Designing a nanobody against an Aerococcus barstar domain protein

How does a binder grip a surface that mixes acidic side chains, nonpolar rings and exposed backbone? Covering nonpolar groups is generally favorable, but every polar group taken out of water needs a new partner. That is the problem posed by this site on a barstar (barnase inhibitor) domain-containing protein from Aerococcus, where helices, loops and a strand meet.

The target sequence is: MQDQVHDPIQIDCRHLAKSAEAYAYLYEQILAGRPTQASYNLDALYDVLSQLPPGQPIVVSHYADLQAREGRWAKRWRRVLVEAARDWALDLTWEENDDAKH

The starting nanobody is: EVQLVESGGGLVQPGGSLRLSCAASGFSDFSKSVIGWVRRAPGKGEELVAYINIRRGITDYADSVKGRFTISADISKNTAYLQMNSLRVEDTAVYYCAKYETVGGRVEVHWGQGTLVTVSS

The predicted pose of the binder on its target:
Amino acid sequence: MQDQVHDPIQIDCRHLAKSAEAYAYLYEQILAGRPTQASYNLDALYDVLSQLPPGQPIVVSHYADLQAREGRWAKRWRRVLVEAARDWALDLTWEENDDAKH
Amino acid sequence: EVQLVESGGGLVQPGGSLRLSCAASGFSDFSKSVIGWVRRAPGKGEELVAYINIRRGITDYADSVKGRFTISADISKNTAYLQMNSLRVEDTAVYYCAKYETVGGRVEVHWGQGTLVTVSS
């Protein structure tokens, strides 16, 4: 367990989709290179989040992009993060950016 | 309103033991609490030394205290404990009980006033 004030975990939703690559990206951000045997599904993601200490900041950016592209999966994914943050006392922040030009 | 009262600090020689207590009140369900012990030594930052997620029965420790400190909780007394064994001079700090509460997706931390632990010969 890290025993100091924690740098925020940054999750940029532009890297996400309903795909194995998205889970690989998520686990890299969450575990910072620590090995994992977690499956590529939402239940396993919830369990990986349980390894974080209480108070760990998580910053999620560009969720609107994911929601537009993945609809139902984006909603389920967001629910998992919200539930994990509640259950494990993670400090979850959602950043809304206006990137309408691109 | 959440109130946390720490006790059990004091002066102890290296190799000694102390047990810290954190009595909590002013919340609806201690059995679902996430409680941590955070220490601050003079001129140093905060260190989360141990926590317990009571609902899930999960504990974890900083590497600096693993094998020497044990966190536990007694739900019937709304109290969390930190058993500190094999104390070292480097463990000298003010120890704060922290209760982590999720409000609207954000974490609010409720702090006690702290209890001083001094380890010296």

Residues are numbered sequentially along each chain, not by an antibody scheme. Every structure and every effect on binding here comes from computation, not experiment. The starting nanobody is the first running best, and each candidate edits the binder that holds that place and is compared with it.

1. What happens with S33A/R106K, in CDR1 and CDR3? Predicted binding is about the same, and the edits are not kept. Binder position 33 has no lasting contact either way. R106 forms a salt bridge with D91 on the target's strand, which the lysine only grazes here. Meanwhile, binder R56 switches its salt bridge from target D87 to D47, so the charges regroup without a clear gain.

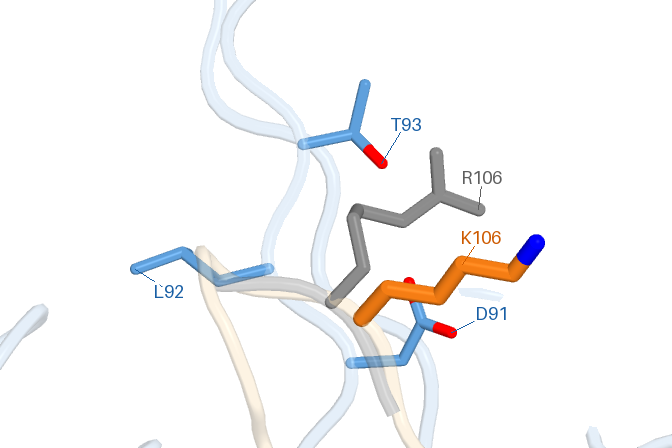
R106K is shown with target D91, L92 and T93, with the old side chain gray, the new one orange and target residues blue. Throughout, dashed lines are the polar contacts of just the one model drawn; a bond that most other predictions lack is treated as absent in the text.

2. How does A50M/Y51G fare, where the framework meets CDR2? Predicted binding is far weaker, and the candidate cannot be placed reliably on the target. Binder A50 only brushes target M1, but Y51 lies against M1, P53 and P54. Aromatic rings stack well on prolines, so losing the ring is a plausible cause, though the larger methionine may also interfere.

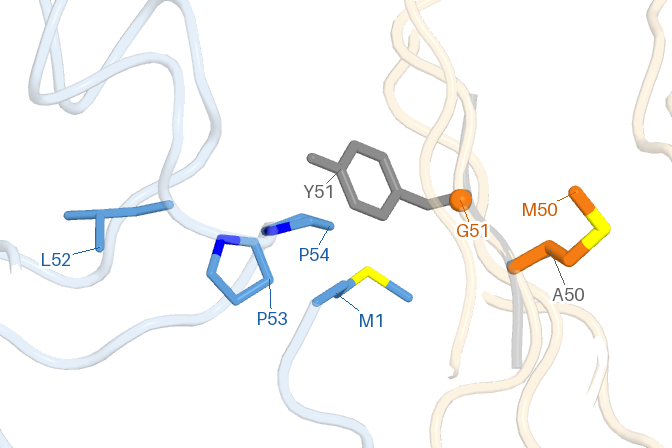
A50M/Y51G is laid onto the earlier design's pose, beside target M1, L52, P53 and P54.

3. What about A50K/Y100W, in the framework and CDR3? The pair is expected to reduce affinity. Binder K50 finds no steady partner, and W100 keeps the tyrosine's contact with target P54 but not with G55. Some contacts form elsewhere, yet target D91 loses both its salt bridge to R106 and its backbone hydrogen bond with V107. A looser hold on the strand may explain the decline, and either edit could be behind it.

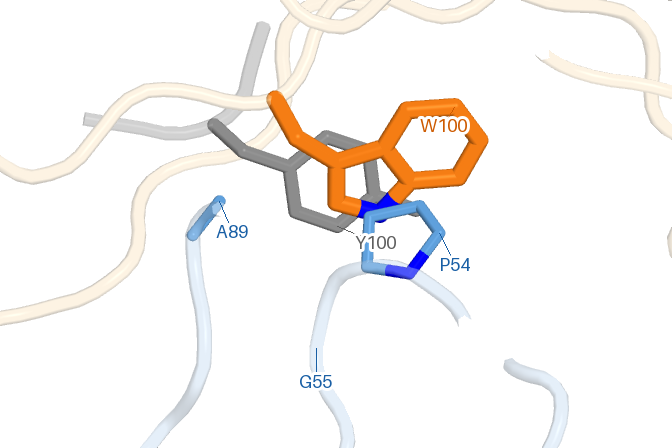
Y100W is shown with target P54, G55 and A89.

4. What follows from Y51L/V107Y, which removes a ring from CDR2 and adds one to CDR3? It is predicted to be very harmful, and no dependable complex emerges. In the running best, Y51 covers target P53 and P54, while V107 rests on target A89, L90 and D91. Leucine may be a poor substitute for a flat ring, or tyrosine may crowd the strand; this candidate cannot distinguish the two.

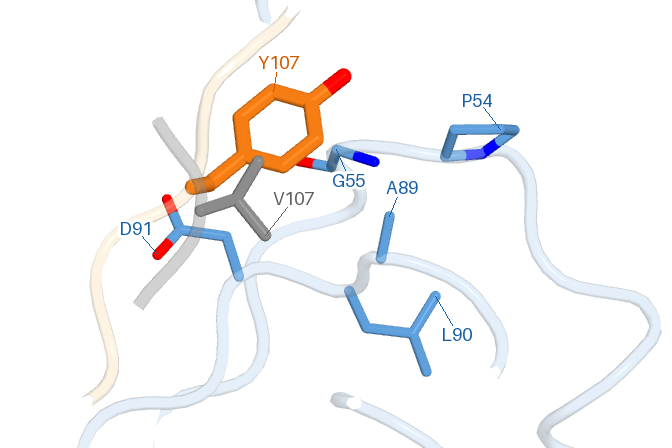
V107Y is shown with target P54, G55, A89, L90 and D91.

5. How does the binder respond to shorter side chains in V34A/R106N? Predicted binding is much weaker, with no trustworthy arrangement of the two proteins. Binder V34, in CDR1, touches target P54 and A89, and alanine may leave that nonpolar space underfilled. Asparagine also lacks the charge that R106 offers target D91. Either loss could contribute.

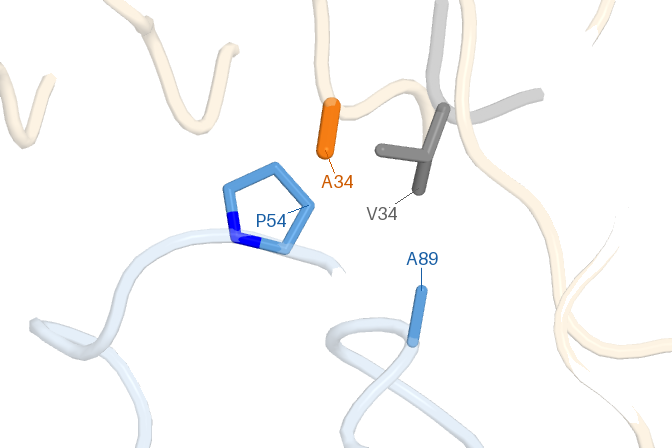
V34A is shown with target P54 and A89.

6. What is the effect of Y51F/R106Q? It is predicted to be harmless but no improvement, so the running best stands. Binder F51 keeps the contacts with target M1, P53 and P54 and adds L52, suggesting that the ring matters more than the hydroxyl. Q106 loses touch with target D91. That salt bridge thus seems dispensable here, which shifts suspicion in candidate 5 toward V34A.

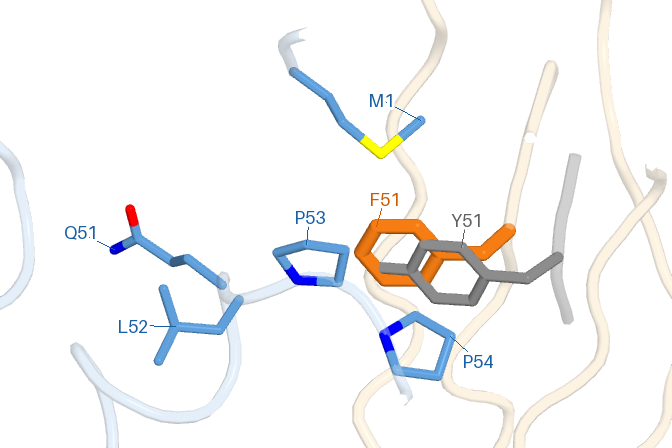
Y51F is shown with target M1, Q51, L52, P53 and P54.

7. What do two more arginines in CDR2, Y51R/N53R, do? They are expected to reduce affinity sharply, and the binder's placement becomes uncertain. The edits remove the ring on the target's prolines and replace N53, which hydrogen bonds to the backbone of target D87 and touches W88. Long, charged side chains may fit poorly together here, even with target acids nearby.

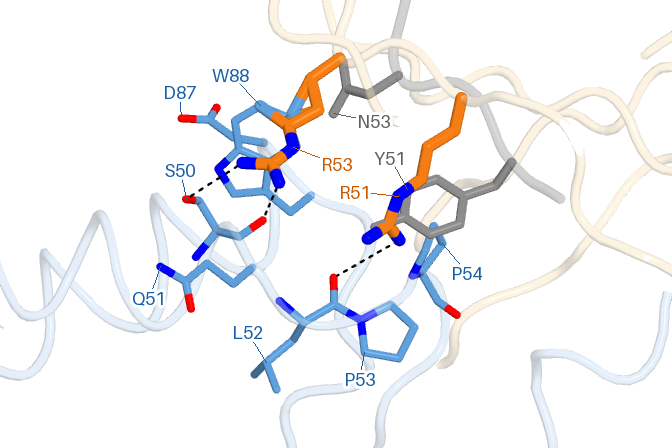
Y51R/N53R is shown with target S50 through P54, D87 and W88.

8. How does G105T/R106K in CDR3 compare? Predicted binding is stronger, and both edits enter the running best. Where glycine hardly meets the target, T105 sits against V82 and L92, pairs backbone to backbone with L92, and also hydrogen bonds to that backbone through its side chain. Binder K106 keeps the salt bridge to target D91 and adds a hydrogen bond to T93. Threonine favors extended conformations and offers both a methyl and a hydroxyl, which plausibly suits a strand edge. R106K brings no gain in candidate 1, but the two edits may cooperate here.

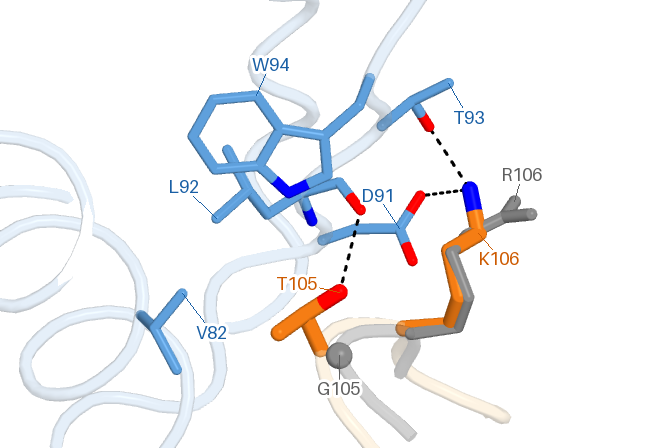
G105T/R106K is shown with target V82, D91, L92, T93 and W94.

9. What comes of V34F/Y100I, at two binder positions that touch target P54? The pair is predicted to be very harmful, leaving no credible bound model. Phenylalanine may be too large for the space V34 fills beside target P54 and A89, while isoleucine lacks the broad face of Y100. Together with candidate 5, this hints that valine is a good size at 34, though neither candidate changes it alone.

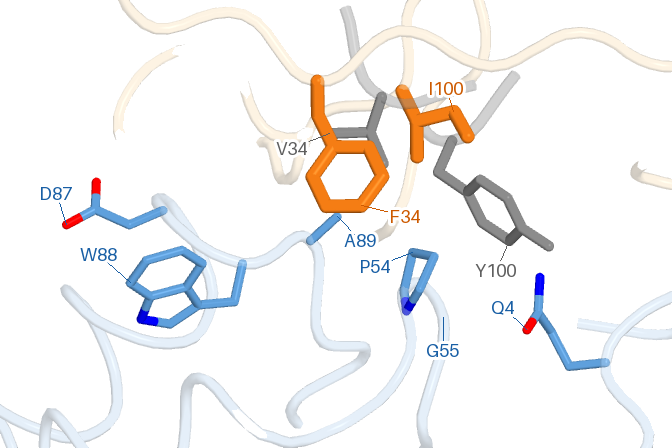
V34F/Y100I is shown with target Q4, P54, G55, D87, W88 and A89.

10. What if the CDR3 backbone is altered by T105G/V107P? Predicted binding is far weaker, and the binder shifts on the target. G105 gives up the threonine's contacts with target V82 and L92, hydrogen bonds included. P107 still touches target A89, L90 and D91, but proline has no backbone NH, and the hydrogen bond to D91 disappears. Both edits probably undermine pairing with the strand.

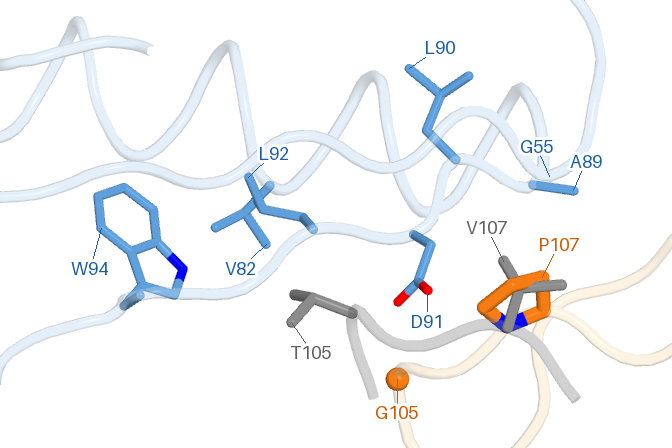
T105G/V107P is shown with target G55, V82, A89 through L92, and W94.

11. What does N53K do by itself in CDR2? It is expected to enhance affinity and is carried forward. The asparagine's hydrogen bond to the backbone of target D87 gives way to lysine bonds with the backbone of target S50 and L52, plus contact with W88. Lysine's amino group likely suits the carbonyls at this helix end, while its carbon chain can lie along the tryptophan. The binder also shifts, bringing V34 against target W88 and costing V107 its backbone bond to D91, so the gain may not be purely local.

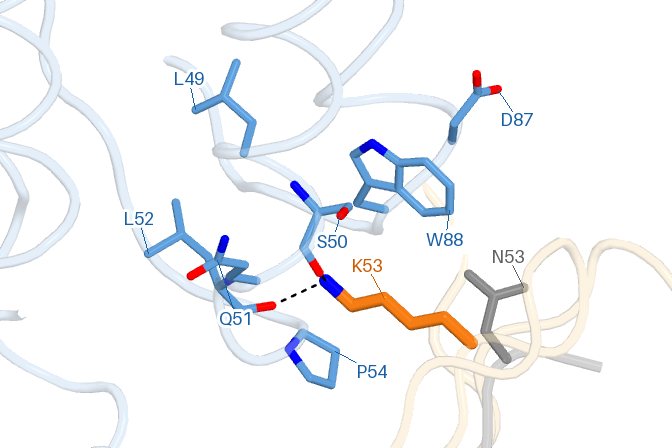
N53K is shown with target L49 through L52, P54, D87 and W88.

12. How does V107T, similar in shape but more polar, perform? Predicted binding is essentially unchanged, and valine stays. Binder V107 has close contacts with target G55, A89, L90 and D91. Threonine keeps the G55 contact and hydrogen bonds to the backbone of the others. Those bonds may only repay the cost of taking a hydroxyl out of water.

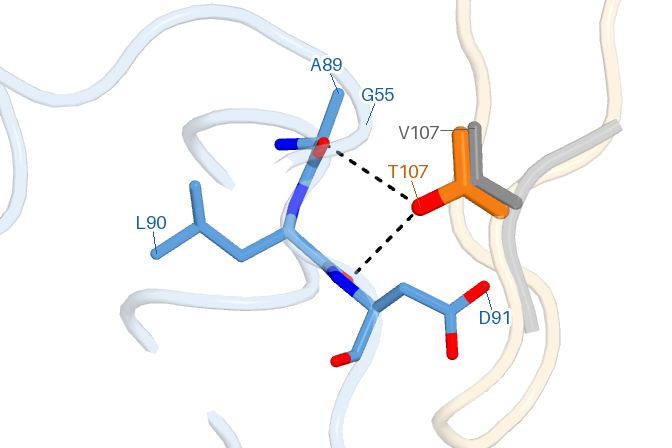
V107T is shown with target G55, A89, L90 and D91.

13. What results from methionines in CDR2 and CDR3, R56M/Y100M? A large drop in affinity is expected. In the running best, R56 lies against target Y46 and W88 and forms a salt bridge with D47; M56 retains only the W88 contact. Binder M100 still touches target P54, as the tyrosine does. The contacts point to the lost arginine, which can serve an acid and aromatic rings at once, but the missing ring at 100 may also count.

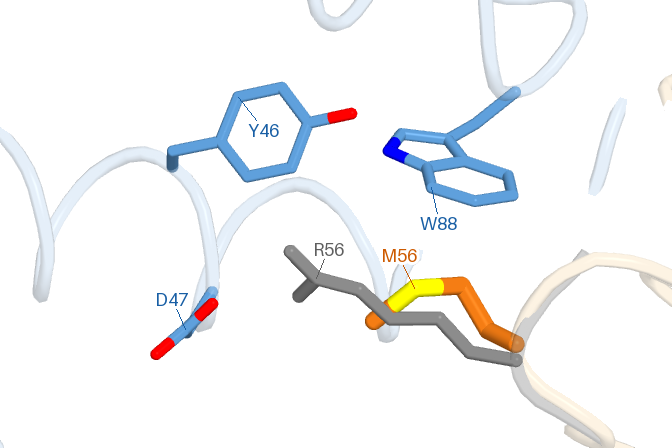
R56M is shown with target Y46, D47 and W88.

14. How do the added rings of K53F/V107Y fare? They are predicted to be harmless overall, but bring no gain and are not kept. Binder F53 trades the lysine's hydrogen bonds for contact with target S50 and P54 while staying on W88. Y107 touches target G55, A89 and D91, though no longer L90. New packing may offset the lost bonds. Since tyrosine can fit at 107, Y51L becomes the likelier cause in candidate 4.

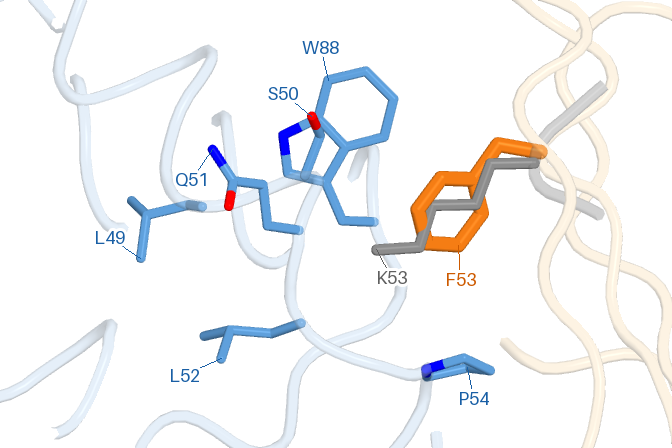
K53F is shown with target L49 through L52, P54 and W88.

15. And what of K53Q/V107T at the same positions? Predicted binding is much weaker, and no convincing complex is modelled. V107T alone is neutral in candidate 12, which implicates K53Q, at least in this pairing. Glutamine may have neither lysine's reach and charge for the backbone of target S50 and L52 nor phenylalanine's nonpolar face. There are no reliable new contacts to confirm this.

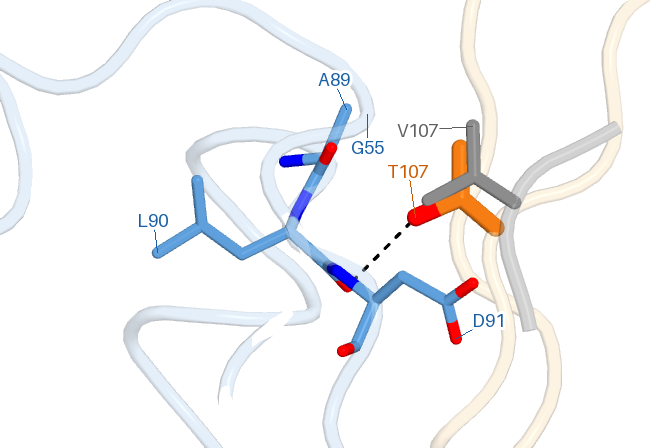
The V107T edit of this pair is shown with target G55, A89, L90 and D91.

16. What happens with S33A/G104N, in CDR1 and CDR3? The pair is predicted to be helpful and joins the running best. Neither position holds a steady contact with the target before or after, so direct contacts do not explain the gain. Elsewhere, binder R55 settles against target D87 and T102 against A85, and V107 regains its backbone bond to D91, while Y51 loses its bond to target Q51. A change in loop shape is possible, but neither edit can be credited alone.

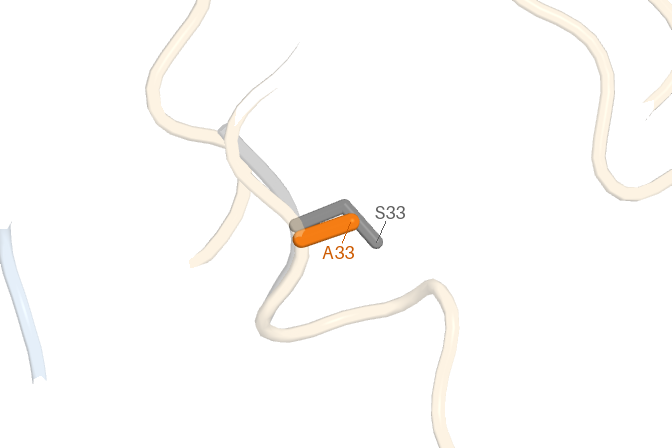
S33A is shown with no target residue close enough to be drawn.

The best design overall is candidate 16, which carries S33A/N53K/G104N/G105T/R106K and has far stronger predicted binding than the start. Its sequence is: EVQLVESGGGLVQPGGSLRLSCAASGFSDFSKAVIGWVRRAPGKGEELVAYIKIRRGITDYADSVKGRFTISADISKNTAYLQMNSLRVEDTAVYYCAKYETVNTKVEVHWGQGTLVTVSS

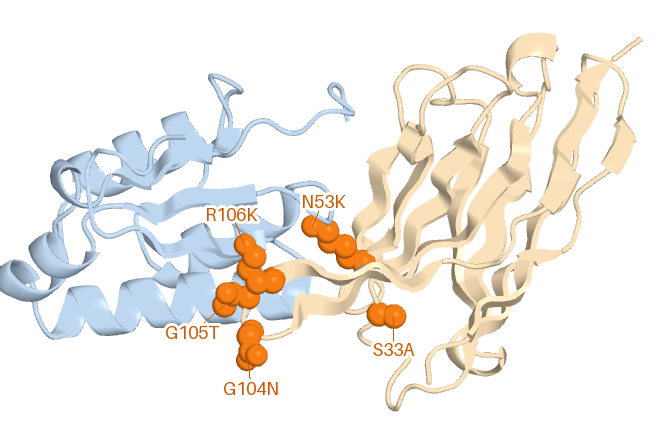
The whole final complex is shown with the target pale blue, the binder pale orange and the side chains that differ from the start as orange spheres.

What, then, does this target want? Along its strand, the predictions favor a CDR3 that pairs with the backbone: threonine at binder position 105 against target V82 and L92, accompanied by lysine at 106 reaching D91 and T93. Valine or threonine serves at 107, and tyrosine is tolerated alongside F53.

Around target W88, the predictions favor long, positive side chains that both pack and make polar bonds. Binder K53 reaches the backbone of target S50 and L52, the one gain traced to a single edit, though phenylalanine does about as well when paired with Y107. Binder R56 pairs with target D47, and the unedited R55 with D87. At target P53 and P54, they favor an aromatic ring at binder position 51, with V34 and Y100 also covering P54.

The predictions argue against glutamine at binder position 53, removing the ring at 51 or the charge at 56, resizing 34, replacing Y100, and combining glycine at 105 with proline at 107. These warnings come from paired edits, so most are firmer for the combinations tried than for any single residue.